The target is a bacterial nitroreductase: MRQQLIEEDLIMDDAISHALANDLTIDITTTGSKTGQPRRIEIWFHNLDGELYLTGLPGTTGWYANLCANPDFIFHLKESAQADLAARATPVLDPAMRRDIIARIQKKLGRSGDDLEDRVASSPLMKIELISE

The starting design is a 77-residue minibinder: PPEVARDMSRETALRALREVLRRDFGFKPEAVDRIYAGMLKRRRSPGEAAFAIVRNVSEEFGDWSDEEIERRLREAA

The predicted pose of the binder on its target:
Amino acid sequence: MRQQLIEEDLIMDDAISHALANDLTIDITTTGSKTGQPRRIEIWFHNLDGELYLTGLPGTTGWYANLCANPDFIFHLKESAQADLAARATPVLDPAMRRDIIARIQKKLGRSGDDLEDRVASSPLMKIELISE
Amino acid sequence: PPEVARDMSRETALRALREVLRRDFGFKPEAVDRIYAGMLKRRRSPGEAAFAIVRNVSEEFGDWSDEEIERRLREAA
Repeated sequence: MRQQLIEEDLIMDDAISHALANDLTIDITTTGSKTGQPRRIEIWFHNLDGELYLTGLPGTTGWYANLCANPDFIFHLKESAQADLAARATPVLDPAMRRDIIARIQKKLGRSGDDLEDRVASSPLMKIELISE
Repeated sequence: PPEVARDMSRETALRALREVLRRDFGFKPEAVDRIYAGMLKRRRSPGEAAFAIVRNVSEEFGDWSDEEIERRLREAA
């Protein structure tokens, strides 16, 4: 019984785990900071050795403001698997951590890092924690 | 139709995507190929996949309107 349930959970978790490791494009549903209404957008996420991140352009972005006001959101897998995952966002504010994470995102994407210091100074960066259950 | 760039063949769309992402955003071609293959799994047409990828790249690394994205892809095609 226990072993069989673990294997079935691993099969379901395998599809989600594969998507988390290999997908790039998701949706997120955040709570509008001014309206309180759900806001669903398409965005990339970045998996760095099991740690999940969102980032974007320097300056004010709607999804970043929403997550700063309410860190709970829905992470929607939609590429290799479809799943709606409860999630919580935490801003990454320490400059050394920001530099490390942003450089690793760009390297994994296969993009040059010519704008690295500008992004370290001002880009939104959120670490995602998926909430169990 | 107003989305002529979105009607590209698979090969034309990939070639245009490689050029736009290399030239304007600094992506290596093998990275573009991997991202493109992932987007096609969602059953988007090749042109729609290329457009969606540039739009997501622009949201993260640029600030292009949809009209600018279509223009850049059409010119690179």

The site spans strands bearing target E42, W44, H46 and T55, a loop around target E79, and target residues 106–119. Binder helices 3 and 4 meet the strands, while binder residues 25, 26 and 28 make backbone hydrogen bonds to target residues 110–112.

All structures and outcomes here are computed predictions; nothing was measured. Each candidate modifies the template, the best design so far. Residues are the binder's unless marked as the target's.

## Candidate 1

R42Q/E60R moves predicted binding downward. Q42 loses arginine's hydrogen bonds to the backbone of target K78 and E79. R60 still bonds to target H46 but gives up target T55 and R119. Either substitution could be responsible.

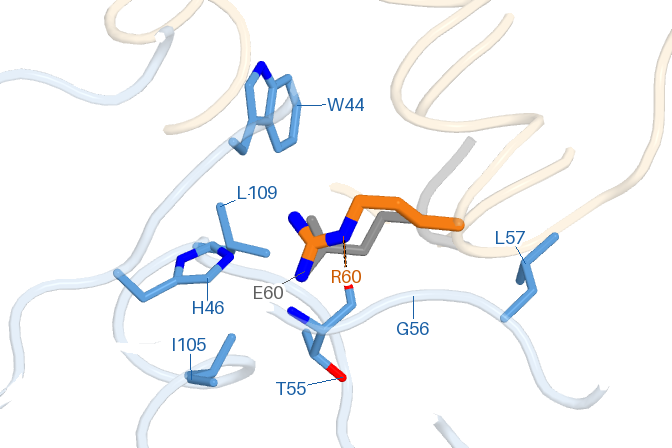
E60R, old side chain gray and new orange, with target W44, H46 and T55 in blue. These views use one predicted model apiece and draw its polar contacts as dashes; the description keeps to bonds found in a majority of the models.

## Candidate 2

After G38N/F61D, predicted binding deteriorates, and no reliable pose emerges. G38 only grazes target E79, whereas F61 lies against target L109, R111 and R119, packing that a short carboxylate probably cannot replace.

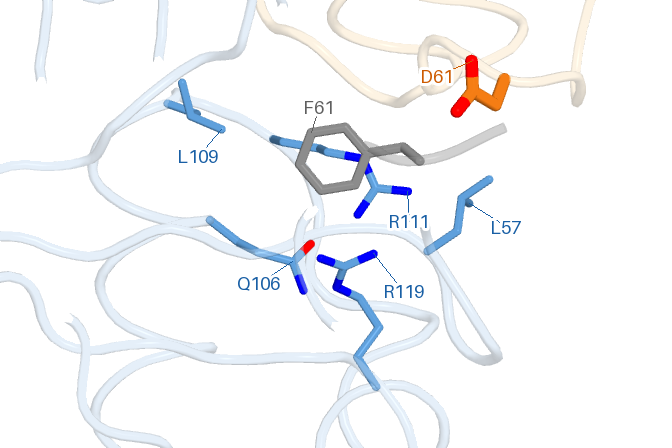
F61D overlaid on the template's pose, with target L109, R111 and R119.

## Candidate 3

Benchmarked against the template, A31Q/G38N ranks lower for predicted binding. Q31 reaches target L109 as well as G110, but R34 loses its hydrogen bond to target K108's backbone. N38 adds only glancing contact.

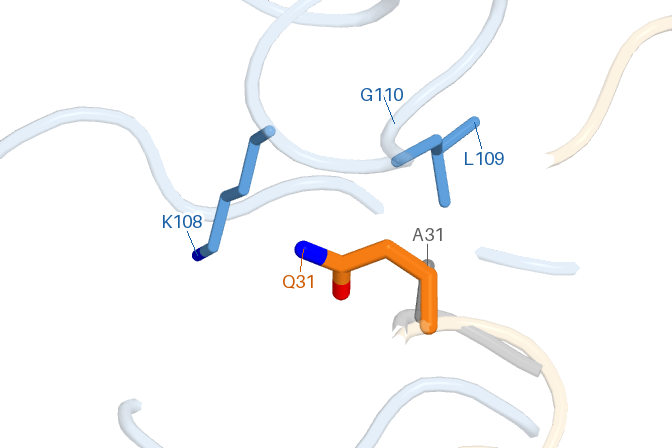
A31Q with target K108, L109 and G110.

## Candidate 4

Placed in the template, E59Q/E60M/E75R shifts predicted binding favorably and is carried forward. In helix 4, M60 trades a hydrogen bond to target H46 for packing across target W44, H46, T55 and G56, a partly aromatic surface that plausibly suits an uncharged side chain. Q59 gains a backbone bond with target L57, and I53 now meets target W44. R75 makes no lasting contact. No substitution can be credited alone.

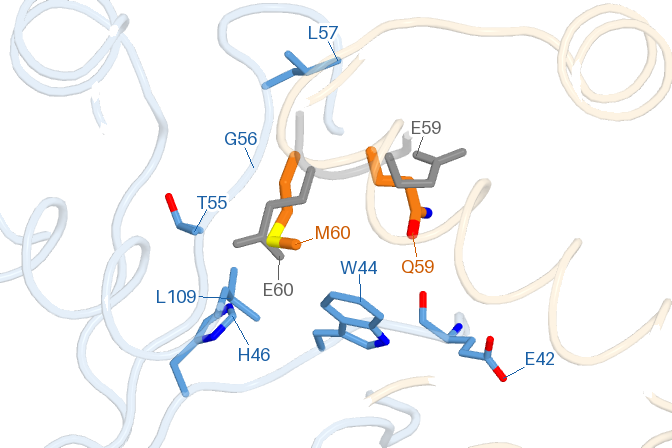
E60M/E59Q with target W44, H46, T55 and L57.

## Candidate 5

R44Y/N56Y sends predicted binding sharply downward, leaving the pose uncertain. In the template, R44 forms a salt bridge and N56 a hydrogen bond with target E42. Bulky, neutral tyrosines may preserve neither.

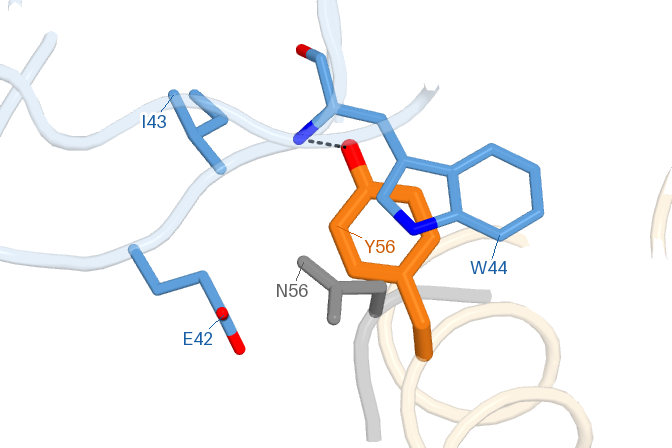
N56Y with target E42, I43 and W44.

## Candidate 6

After F27L/D63Q, modelled binding deteriorates greatly. Loop residue 27 keeps target R111 but loses target L109, and A31 leaves target G110. Position 63 still touches target L57, so the missing aromatic ring is the likelier cause.

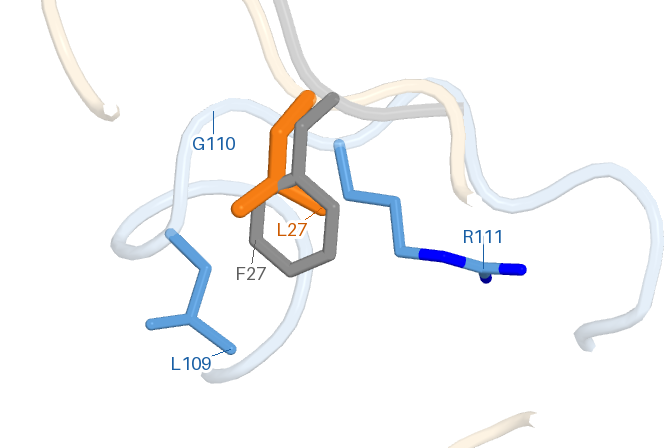
F27L with target L109, G110 and R111.

## Candidate 7

Against the template, F25A/F61W ranks lower for predicted binding. A25 retains the backbone bond to target R111. W61 keeps phenylalanine's packing partners but loses a backbone bond to target R119. The contacts explain little beyond that.

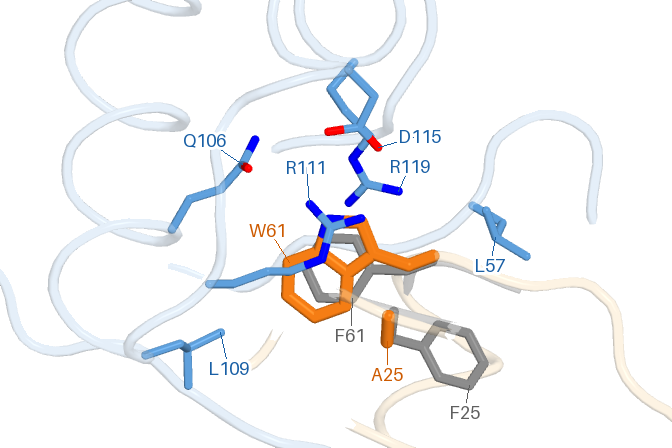
F61W/F25A with target L109, R111 and R119.

## Candidate 8

Q59N/M60A leaves predicted binding about where it was and is not adopted. N59 loses the backbone bond with target L57, and A60 keeps only its backbone bond to target R119. Methionine's packing thus looks dispensable; candidate 4 may owe more to shedding negative charge.

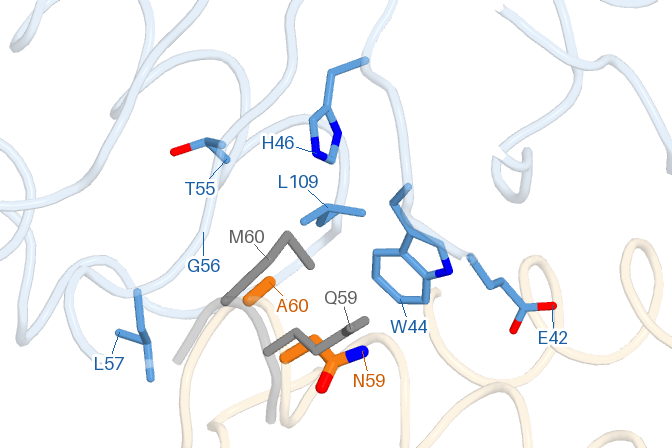
M60A/Q59N with target W44, H46 and L57.

## Candidate 9

For G38L/I53P/F61R, predicted binding falls steeply, with no dependable pose. Proline probably disrupts helix 4 where I53 meets target W44, and R61 would bring positive charge beside target R111 and R119. L38's effect cannot be separated.

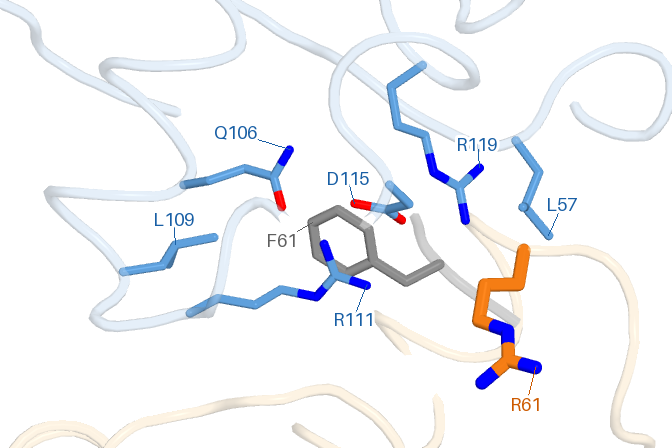
F61R overlaid on the template's pose, with target R111 and R119.

## Candidate 10

After G38K/D63N, predicted binding improves, and both substitutions join the template. Lysine reaches from helix 3 to hydrogen-bond with target N22's backbone, a gap glycine cannot span. N63 stays against target L57 while removing another negative charge. Either could contribute.

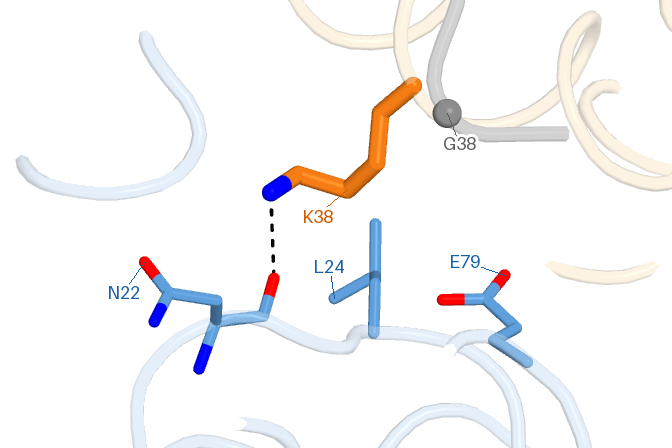
G38K with target N22, L24 and E79.

## Candidate 11

Compared with the template, G26H/K38S ranks lower for predicted binding. H26 preserves the backbone pairing with target S112, but the short S38 loses the bond to target N22, which suggests that lysine's reach matters.

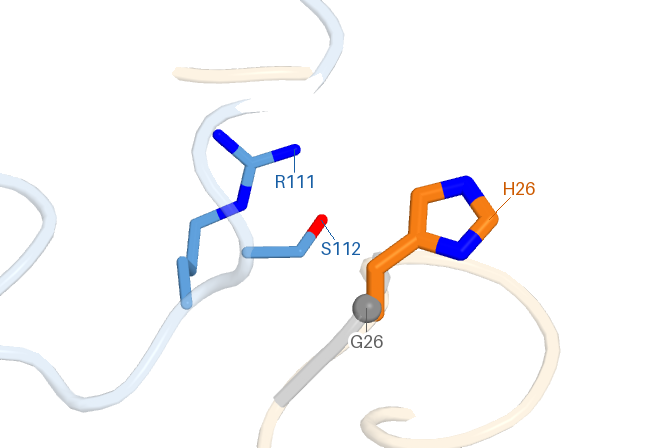
G26H with target R111 and S112.

## Candidate 12

I53M/F61Q shifts predicted binding very unfavorably. M53 still rests on target W44, but Q61 abandons target L109, R111 and R119 for target L57, and neighboring M60 loses much of its contact. The phenyl ring seems to anchor this end of helix 4.

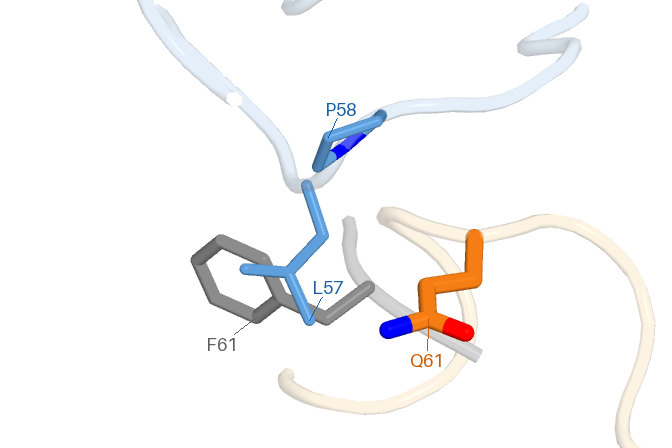
F61Q, with the template overlaid on the new pose, beside target L57 and P58.

## Candidate 13

F27W/I35A/A52S drives predicted binding far downward, and the binder cannot be placed reliably. Tryptophan may crowd target L109 and R111, while alanine probably falls short of I35's partner, target W44. A52 only brushes target E42 in the template.

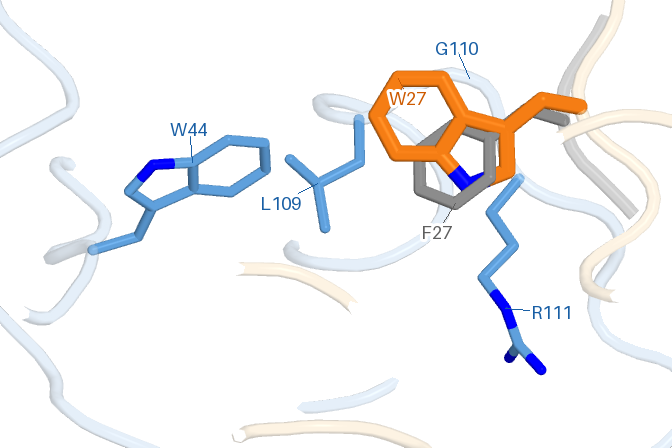
F27W overlaid on the template's pose, with target L109 and R111.

## Candidate 14

After F25L/F27K, computed binding deteriorates severely, without a trustworthy pose. Lysine would replace a ring lying against target R111 with a like charge. F25 bonds to that arginine through backbone, so leucine's role is less clear.

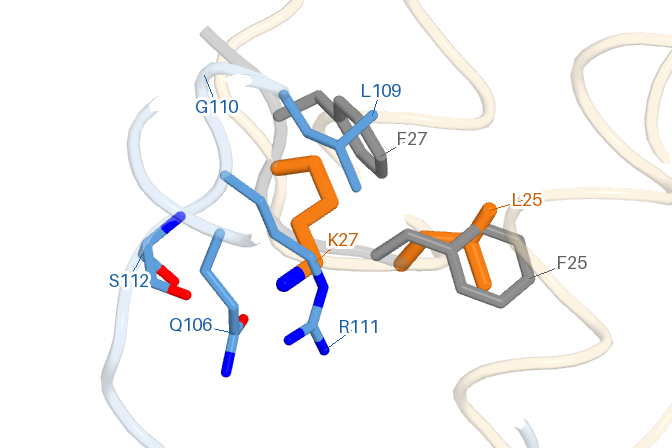
F27K/F25L overlaid on the template's pose, with target L109, R111 and S112.

## Candidate 15

Benchmarked against the template, F25T/F27M/V57T ranks far lower for predicted binding, and its pose is unresolved. Both phenylalanines near target R111 are gone, and threonine puts a hydroxyl where V57 meets target W44. Hydrophobic packing plausibly suffers in both places.

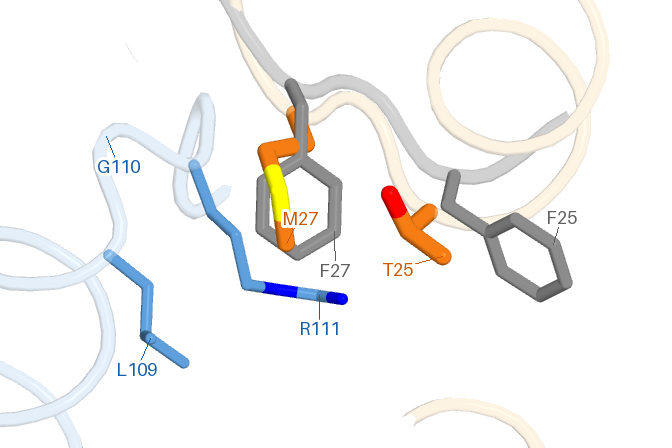
F27M/F25T with target L109, G110 and R111.

## Candidate 16

In the template, K28H/I35Y/F61D shifts predicted binding strongly for the worse. H28 keeps the backbone bond with target G110, and Y35 adds target L24 and L109. D61, however, leaves phenylalanine's site for target L57. Despite its arginines, that site appears to favor a ring over an opposite charge.

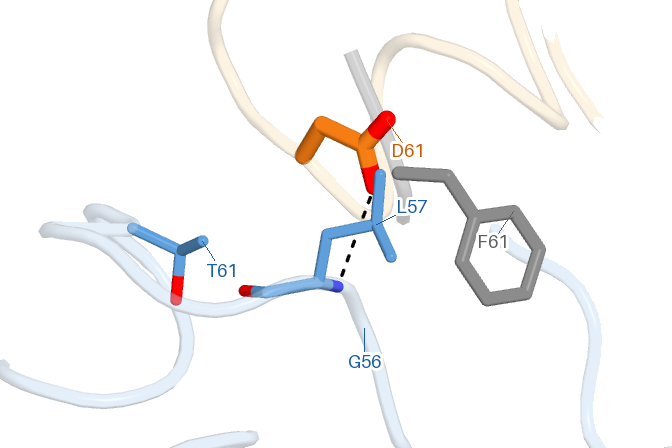
F61D, with the template overlaid on the new pose, beside target G56 and L57.

## Candidate 17

R42F/W64L moves predicted binding sharply upward, giving a new template. F42 exchanges a hydrogen bond to target E79's backbone for packing across target E79 and S80, and F61 gains target Q106. A neutral ring may suit a loop that also carries target K78. Position 64 has no persistent target contact before or after, but could act through the binder's fold.

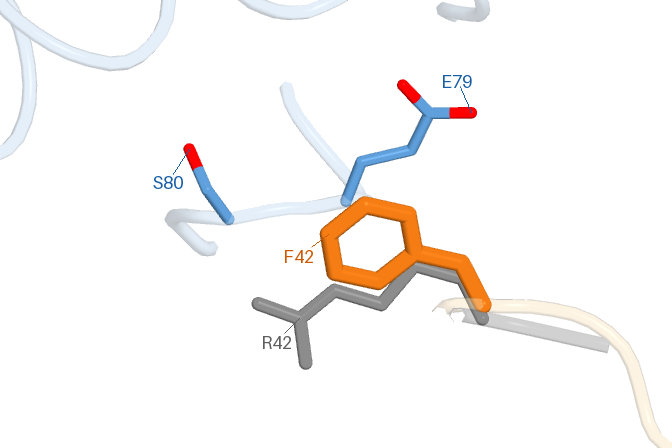
R42F with target E79 and S80.

## Candidate 18

After N56D/F61W, predicted binding deteriorates greatly. D56 bonds to target W44 but faces target E42 with a like charge, a probable repulsion despite R55's new salt bridge to that glutamate. The larger W61 loses target Q106, and F27 loses target L109.

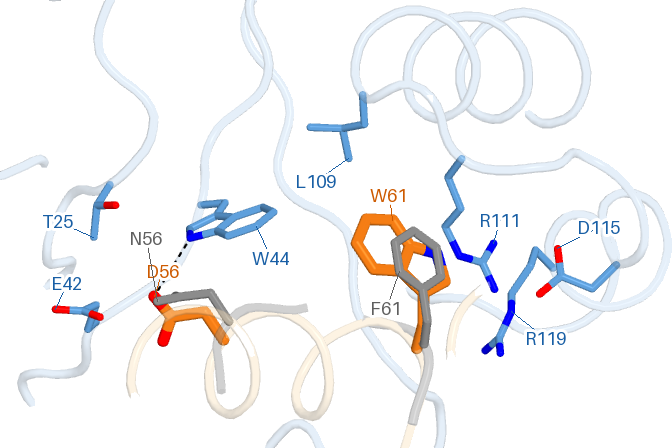
F61W/N56D with target E42, W44, L109 and R111.

## Candidate 19

Against the template, I35Y/M60H/N63S ranks far lower for predicted binding. Y35 again adds target L24 and L109, and H60 bonds to the backbone of target T55 and L57 instead of to target R119. S63 nearly releases target L57, and F61 loses target Q106. These mixed changes do not readily explain so large a drop.

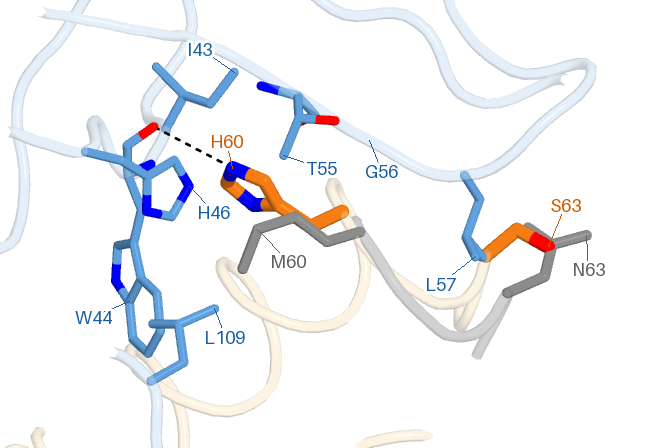
M60H/N63S with target W44, H46, T55 and L57.

## What the target favors

The best design is candidate 17, carrying G38K/R42F/E59Q/E60M/D63N/W64L/E75R. Its interface is confidently modelled, and it is predicted to bind far better than the start: PPEVARDMSRETALRALREVLRRDFGFKPEAVDRIYAKMLKFRRSPGEAAFAIVRNVSQMFGNLSDEEIERRLRRAA

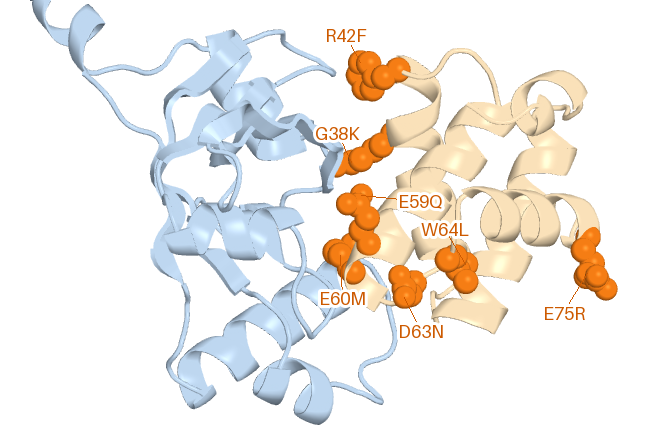
The final complex, target pale blue and binder pale orange, with substituted side chains as orange spheres.

The predictions favor phenylalanine at 27 and 61 against target L109 and R111, beside a binder loop that hydrogen-bonds through its backbone. Every candidate replacing either ring fares worse, though always alongside other substitutions. Nonpolar I35, I53 and V57 cover target W44, and neutral N56 bonds to target E42.

Around this core, the predictions favor uncharged residues at 59, 60 and 63, a long hydrogen-bond donor at 38, and a ring at 42 together with L64. They disfavor candidates that put charge at 27 or 61, an acid beside target E42, or proline in helix 4. Extra contacts, such as those of Y35, do not by themselves ensure better predicted binding.